Researcher: A binder at this site must cover exposed hydrophobic side chains without stranding the charged ones nearby, which need partners once water is displaced. The target is a DUF2255 family protein from Actinomycetes, and the binder is a nanobody, numbered sequentially along its chain rather than by an antibody scheme.

Target: MEIATTAWTKDELDAFERVSEIRVAGARRDGSLRSWRIVWHAVVDGQLLVRSVNGPEAQWYVGVLRQLRGGVAWDGEERDVAFVLDDSLDDELDAAYVARYGNGAPTRRLNAEPARGTTLRVDAR

Starting nanobody: QVQLVESGGGLVQAEGSLRLSCLVSGDASIGYNMGWYRQAPGKQREFVARIYILGVIKYADSVRGRFTISKDNSKKTLYLQMGSLQPEDTAVYYCRLRSYGDYWGQGTQVTVSS

Modeller: All the structures and changes in binding here are computed, and none is confirmed by measurement. Each step is compared with the baseline, the best design up to that point.

Researcher: The first substitution is I53P, in CDR2. The binder's Ile53 only grazes the target's Pro56 and Leu65. What happens?

Modeller: It is predicted to be beneficial and becomes the baseline. Pro53 rests against Leu65, and the binder's Arg50 gains close contact with the target's Asp87. Proline restricts the backbone, so it may hold the loop in a shape that suits this surface.

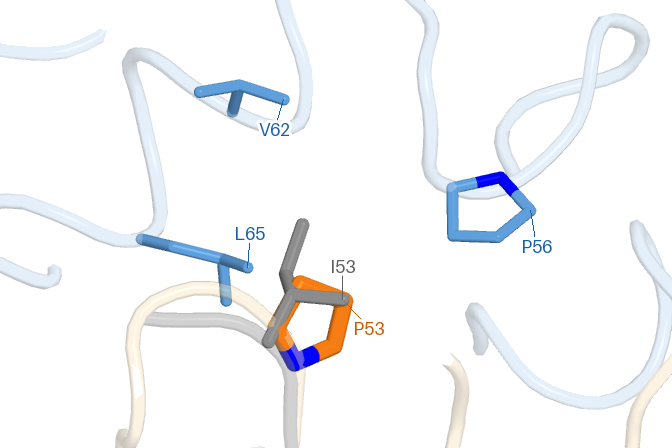
I53P near target Pro56, Val62 and Leu65, with the old side chain gray, the new one orange and target residues blue. In every panel, a dashed line is a polar contact in that particular model; only those that persist from model to model count as bonds in the text.

Researcher: What about Y32W, in CDR1? Tyr32 lies against the target's Pro56, Glu57 and Pro114 and hydrogen-bonds to Glu57.

Modeller: This is predicted to be deleterious, so Tyr32 stays. Trp32 reaches both prolines but loses Glu57, and the binder's Val56 leaves target Leu65. In this model, the larger ring apparently fails to make up for the missing hydrogen bond.

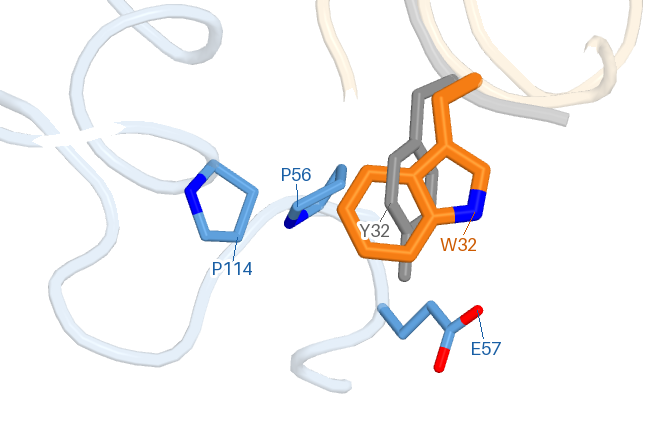
Y32W with target Pro56, Glu57 and Pro114.

Researcher: Ser29, also in CDR1, has no steady contact with the target. How does S29N fare?

Modeller: The substitution is predicted to be beneficial and joins Pro53 in the baseline. Asn29 just brushes the target's Glu57, while the binder's Lys58 stops lying against target Leu85. These contacts hardly explain the gain, though an effect on the loop's shape is possible.

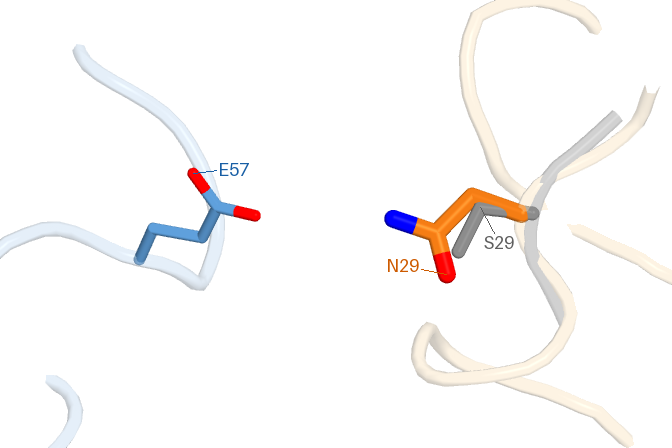
S29N beside target Glu57.

Researcher: In CDR3, Asp102 touches the target's Glu113, putting like charges together. What does D102Y do?

Modeller: It is predicted to be strongly deleterious and is dropped. The variant has no reliable bound arrangement, so its contacts cannot be read. Perhaps Asp102 helps organize the arginines of its own loop, or tyrosine is too bulky here. An apparent charge conflict does not by itself make a residue expendable.

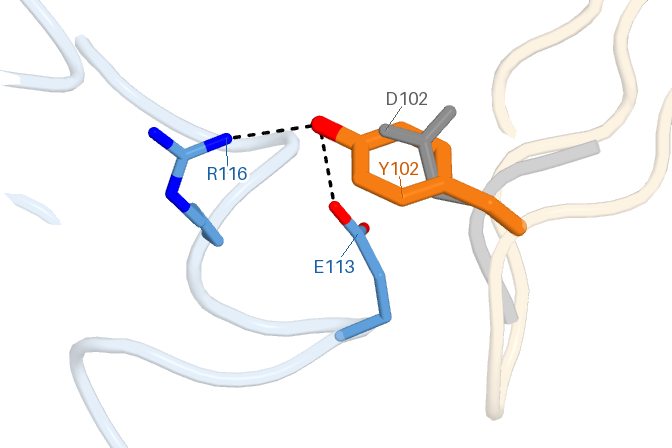
D102Y with target Glu113 and Arg116.

Researcher: Next is R98N, in CDR3. Arg98 forms salt bridges with the target's Asp90 and Glu113, lies against Glu113 and Gly117, and hydrogen-bonds to the backbone of Arg116, close to that residue's positive charge.

Modeller: The change is predicted to be highly deleterious, and Arg98 remains. Asn98 touches and hydrogen-bonds to Glu113 but loses the other partners. Elsewhere, the binder's Arg50 fits less closely against Asp87, and its Val56 leaves Leu65. A short, neutral amide probably cannot replace a long cation among these carboxylates.

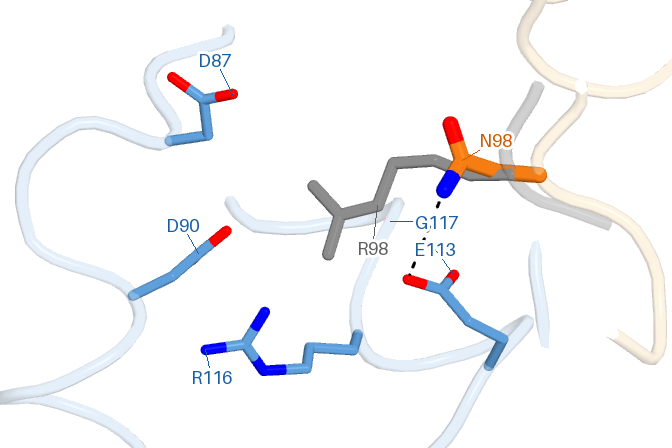
R98N with target Asp87, Asp90, Glu113, Arg116 and Gly117.

Researcher: And M34G? Met34, in CDR1, makes no lasting contact with the target.

Modeller: This is predicted to be severely deleterious, so Met34 is kept. Gly34 makes no steady contact either, but the binder's Tyr32 loses Pro114 and its Val56 loses Leu65. This position usually points into a nanobody's core, so removing the side chain may unsettle the loops it supports.

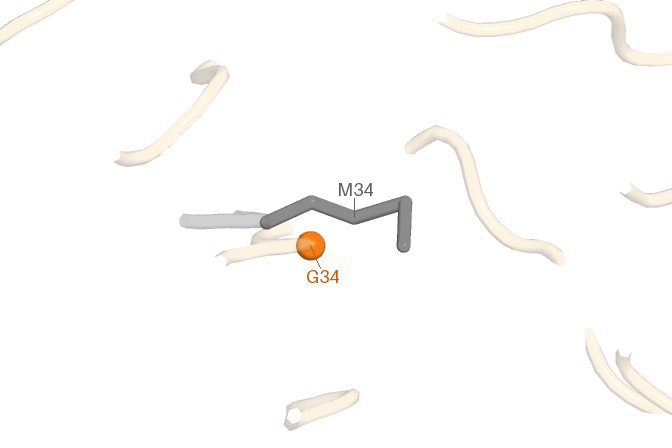
M34G, with no target residue close enough to be drawn.

Researcher: R98V puts valine in place of the arginine that pairs with target Asp90 and Glu113. What follows?

Modeller: Valine is predicted to be strongly deleterious and is not adopted. No dependable model of the complex emerges. A small, branched hydrocarbon offers neither charge nor a side-chain hydrogen bond, which likely leaves those acids without a partner.

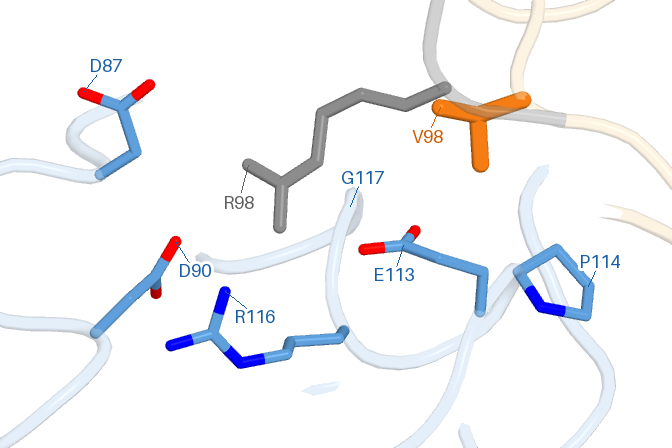
R98V with target Asp87, Asp90, Glu113, Pro114, Arg116 and Gly117.

Researcher: How about R98L? Besides making salt bridges, Arg98 lies along the target's Glu113 and Gly117.

Modeller: Leucine is also predicted to be highly deleterious, leaving the baseline unchanged. The variant's placement on the target is uncertain. Leucine could mimic part of arginine's hydrocarbon stem, so the result suggests that the charged tip, at its full reach, is what matters.

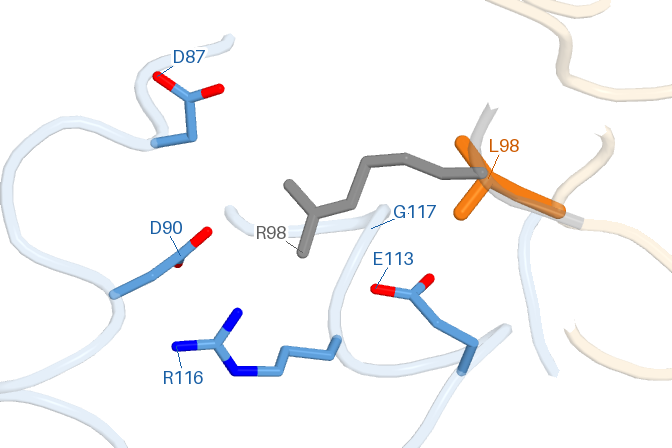
R98L with target Asp87, Asp90, Glu113, Arg116 and Gly117.

Researcher: This step is Y32W on the baseline that now includes Asn29. Tyr32 still touches target Pro56, Glu57 and Pro114, with a hydrogen bond to Glu57.

Modeller: Here it is predicted to be beneficial, and Trp32 is carried forward. Tryptophan retains all those contacts, including the hydrogen bond. The binder's Leu54 gains Leu65, while its Tyr100 loses Pro114. The ring seems to pay off when it covers the prolines and also satisfies Glu57. Only Asn29 distinguishes this variant from the earlier tryptophan one, so it may help position the ring, although variation between predictions could also contribute.

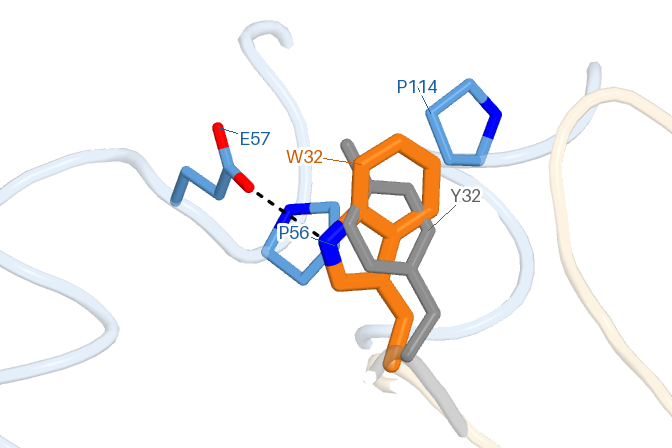
Y32W with target Pro56, Glu57 and Pro114.

Researcher: Then comes W32M, replacing the ring that spans the target's Pro56 and Pro114 and bonds to Glu57.

Modeller: Methionine is predicted to be severely deleterious, so Trp32 stays. Met32 touches only Pro56. The binder's Tyr100 regains Pro114, but its Leu54 loses Leu65. A flexible chain probably cannot supply the broad face and hydrogen-bond donor that suit this patch.

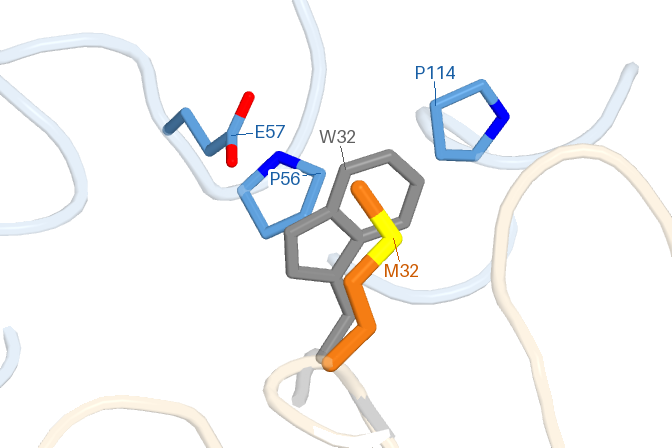
W32M with target Pro56, Glu57 and Pro114.

Researcher: What is the outcome of R98G? Arg98 still engages target Asp90, Glu113, Gly117 and the Arg116 backbone.

Modeller: It is predicted to be strongly deleterious and is set aside. There is no trustworthy bound structure to inspect. Glycine removes the side chain and its charge entirely, and it may loosen CDR3 as well.

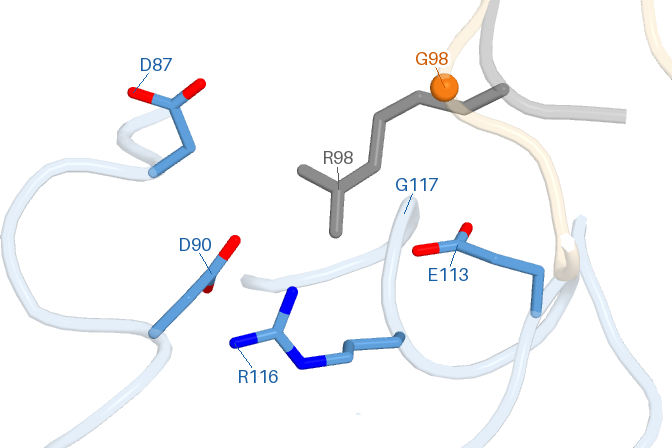
R98G laid onto the earlier design's pose, with target Asp87, Asp90, Glu113, Arg116 and Gly117.

Researcher: In CDR2, Arg50 sits against the target's Asp87 and forms a salt bridge with it. How does R50W compare?

Modeller: The swap is predicted to be highly deleterious, and Arg50 is retained. The variant cannot be placed with confidence. Tryptophan removes a countercharge for Asp87 and adds rigid bulk, and either could be responsible.

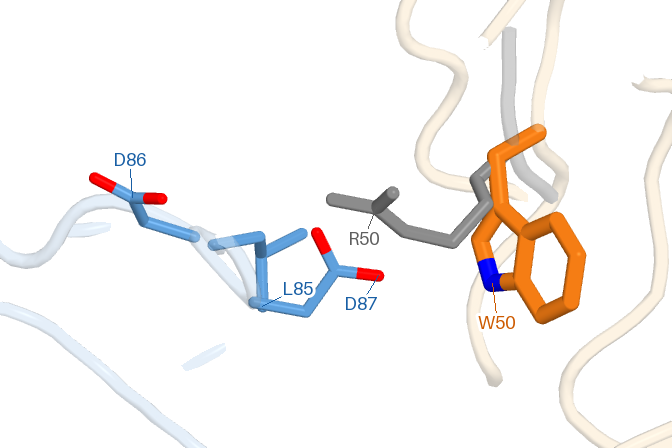
R50W with target Leu85, Asp86 and Asp87.

Researcher: Arg96, in CDR3, also forms a salt bridge with target Asp87 and is near the positive target Arg116. What about R96S?

Modeller: Serine is predicted to be severely deleterious, so the baseline holds. No convincing complex results. The pairing with Asp87 probably outweighs any repulsion from Arg116, and the binder's Arg50 does not appear able to compensate.

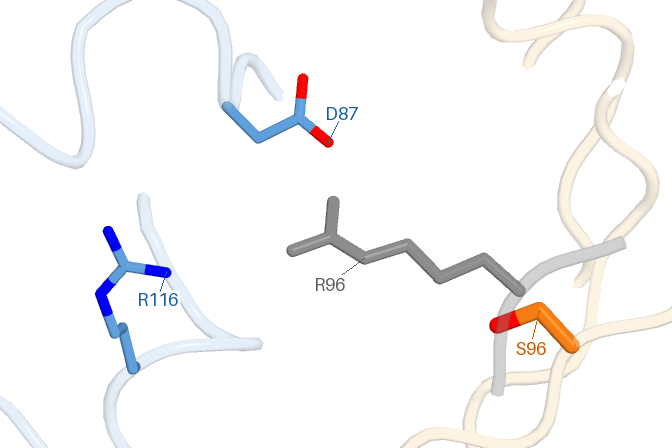
R96S with target Asp87 and Arg116.

Researcher: L54S changes a CDR2 leucine that nestles against Val62, Leu65 and Arg66 on a target helix. What does that do?

Modeller: It is predicted to be strongly deleterious, and Leu54 stays. The binding geometry becomes uncertain. Serine is likely too small and polar to cover Val62, Leu65 and the hydrocarbon part of Arg66.

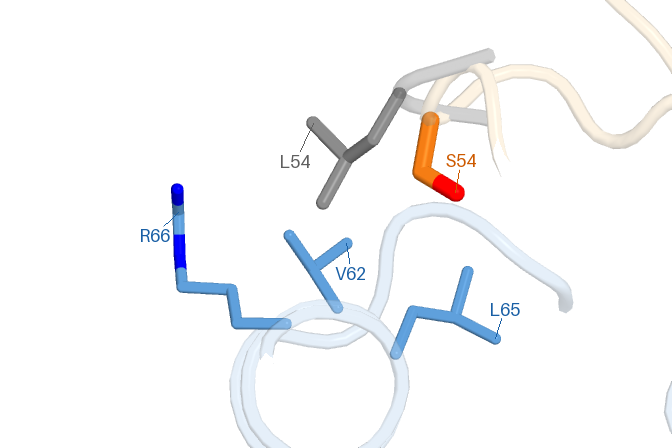
L54S laid onto the earlier design's pose, with target Val62, Leu65 and Arg66.

Researcher: Nearby, the binder's Val56 touches target Leu65. How does V56L fare?

Modeller: This substitution is predicted to be highly deleterious and is not kept. Leu56 reaches both Leu65 and Leu85, but the binder's Arg50 loses its close fit against Asp87. The longer side chain may nudge CDR2 out of place, though the contacts do not fully explain so large a penalty. More hydrophobic contact need not make a better design.

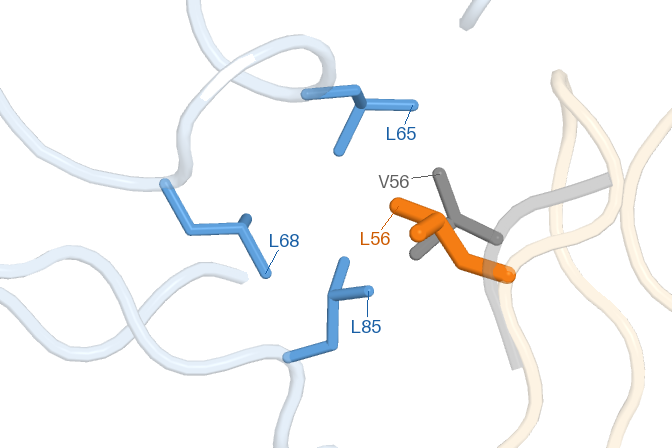
V56L with target Leu65, Leu68 and Leu85.

Researcher: Between those residues, the binder's Gly55 has no steady target contact. What happens with G55D?

Modeller: Aspartate is predicted to be beneficial and enters the baseline. Asp55 has no steady target contact either, so the interface offers no direct explanation. It might stabilize the CDR2 turn or interact favorably with positive charge at a distance.

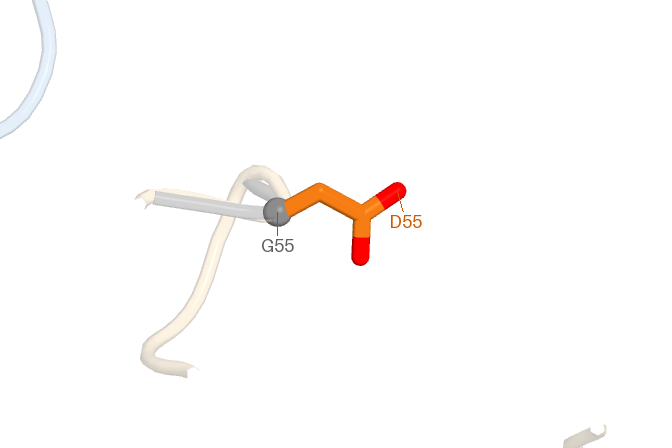
G55D, with no target residue close enough to be drawn.

Researcher: And R98T? In this baseline, Arg98 forms salt bridges with target Asp87, Asp90 and Glu113, and keeps its contacts with Gly117 and the Arg116 backbone.

Modeller: Threonine is predicted to be severely deleterious, so Arg98 stands. The variant yields no reliable binding mode. Like every other replacement tried here, it lacks arginine's length and charge, and a hydroxyl apparently cannot make up for that.

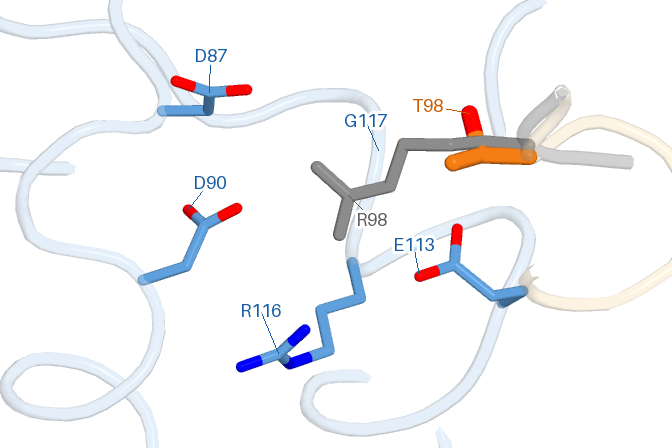
R98T laid onto the earlier design's pose, with target Asp87, Asp90, Glu113, Arg116 and Gly117.

Researcher: Which design comes out best overall?

Modeller: The one combining S29N, Y32W, I53P and G55D. It is predicted to be far better than the starting nanobody, and its interface is modelled with confidence.

Final nanobody: QVQLVESGGGLVQAEGSLRLSCLVSGDANIGWNMGWYRQAPGKQREFVARIYPLDVIKYADSVRGRFTISKDNSKKTLYLQMGSLQPEDTAVYYCRLRSYGDYWGQGTQVTVSS

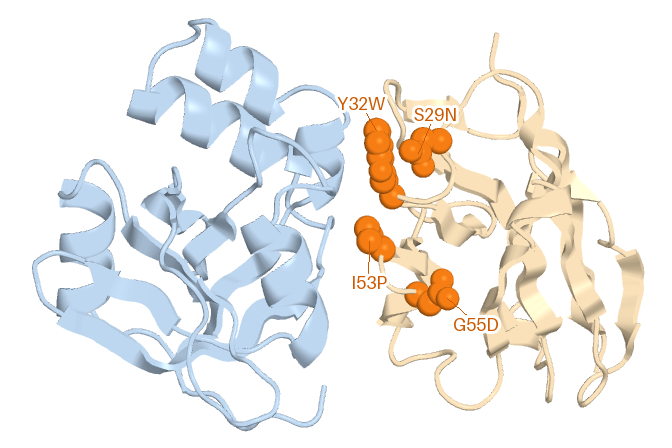
The whole final complex, with the target pale blue, the binder pale orange and side chains that differ from the start as orange spheres.

Researcher: What does this target want from a binder?

Modeller: The predictions favor long, positive side chains facing its acids: Arg50 and Arg96 at Asp87, and Arg98 across Asp87, Asp90 and Glu113. For the target's Pro56, Glu57 and Pro114, they favor an aromatic hydrogen-bond donor at binder position 32, with tryptophan preferred only alongside Asn29. The target helix bearing Val62 and Leu65 suits closely fitted hydrophobic residues, namely Pro53, Leu54 and Val56. Asp55 is favored for reasons the contacts leave open.

Other modelled contacts are untested by substitution. The binder's Asn33, Tyr37 and Lys58 hydrogen-bond to the Gly117 backbone, Asp87 and the Leu85 backbone, respectively, and its Tyr52 lies against Leu85.

The predictions argue against neutral replacements for the three arginines, losing the ring at position 32, a small polar residue at 54 or extra length at 56. They also favor keeping Met34 and Asp102, even though one has no steady target contact and the other sits beside a like charge.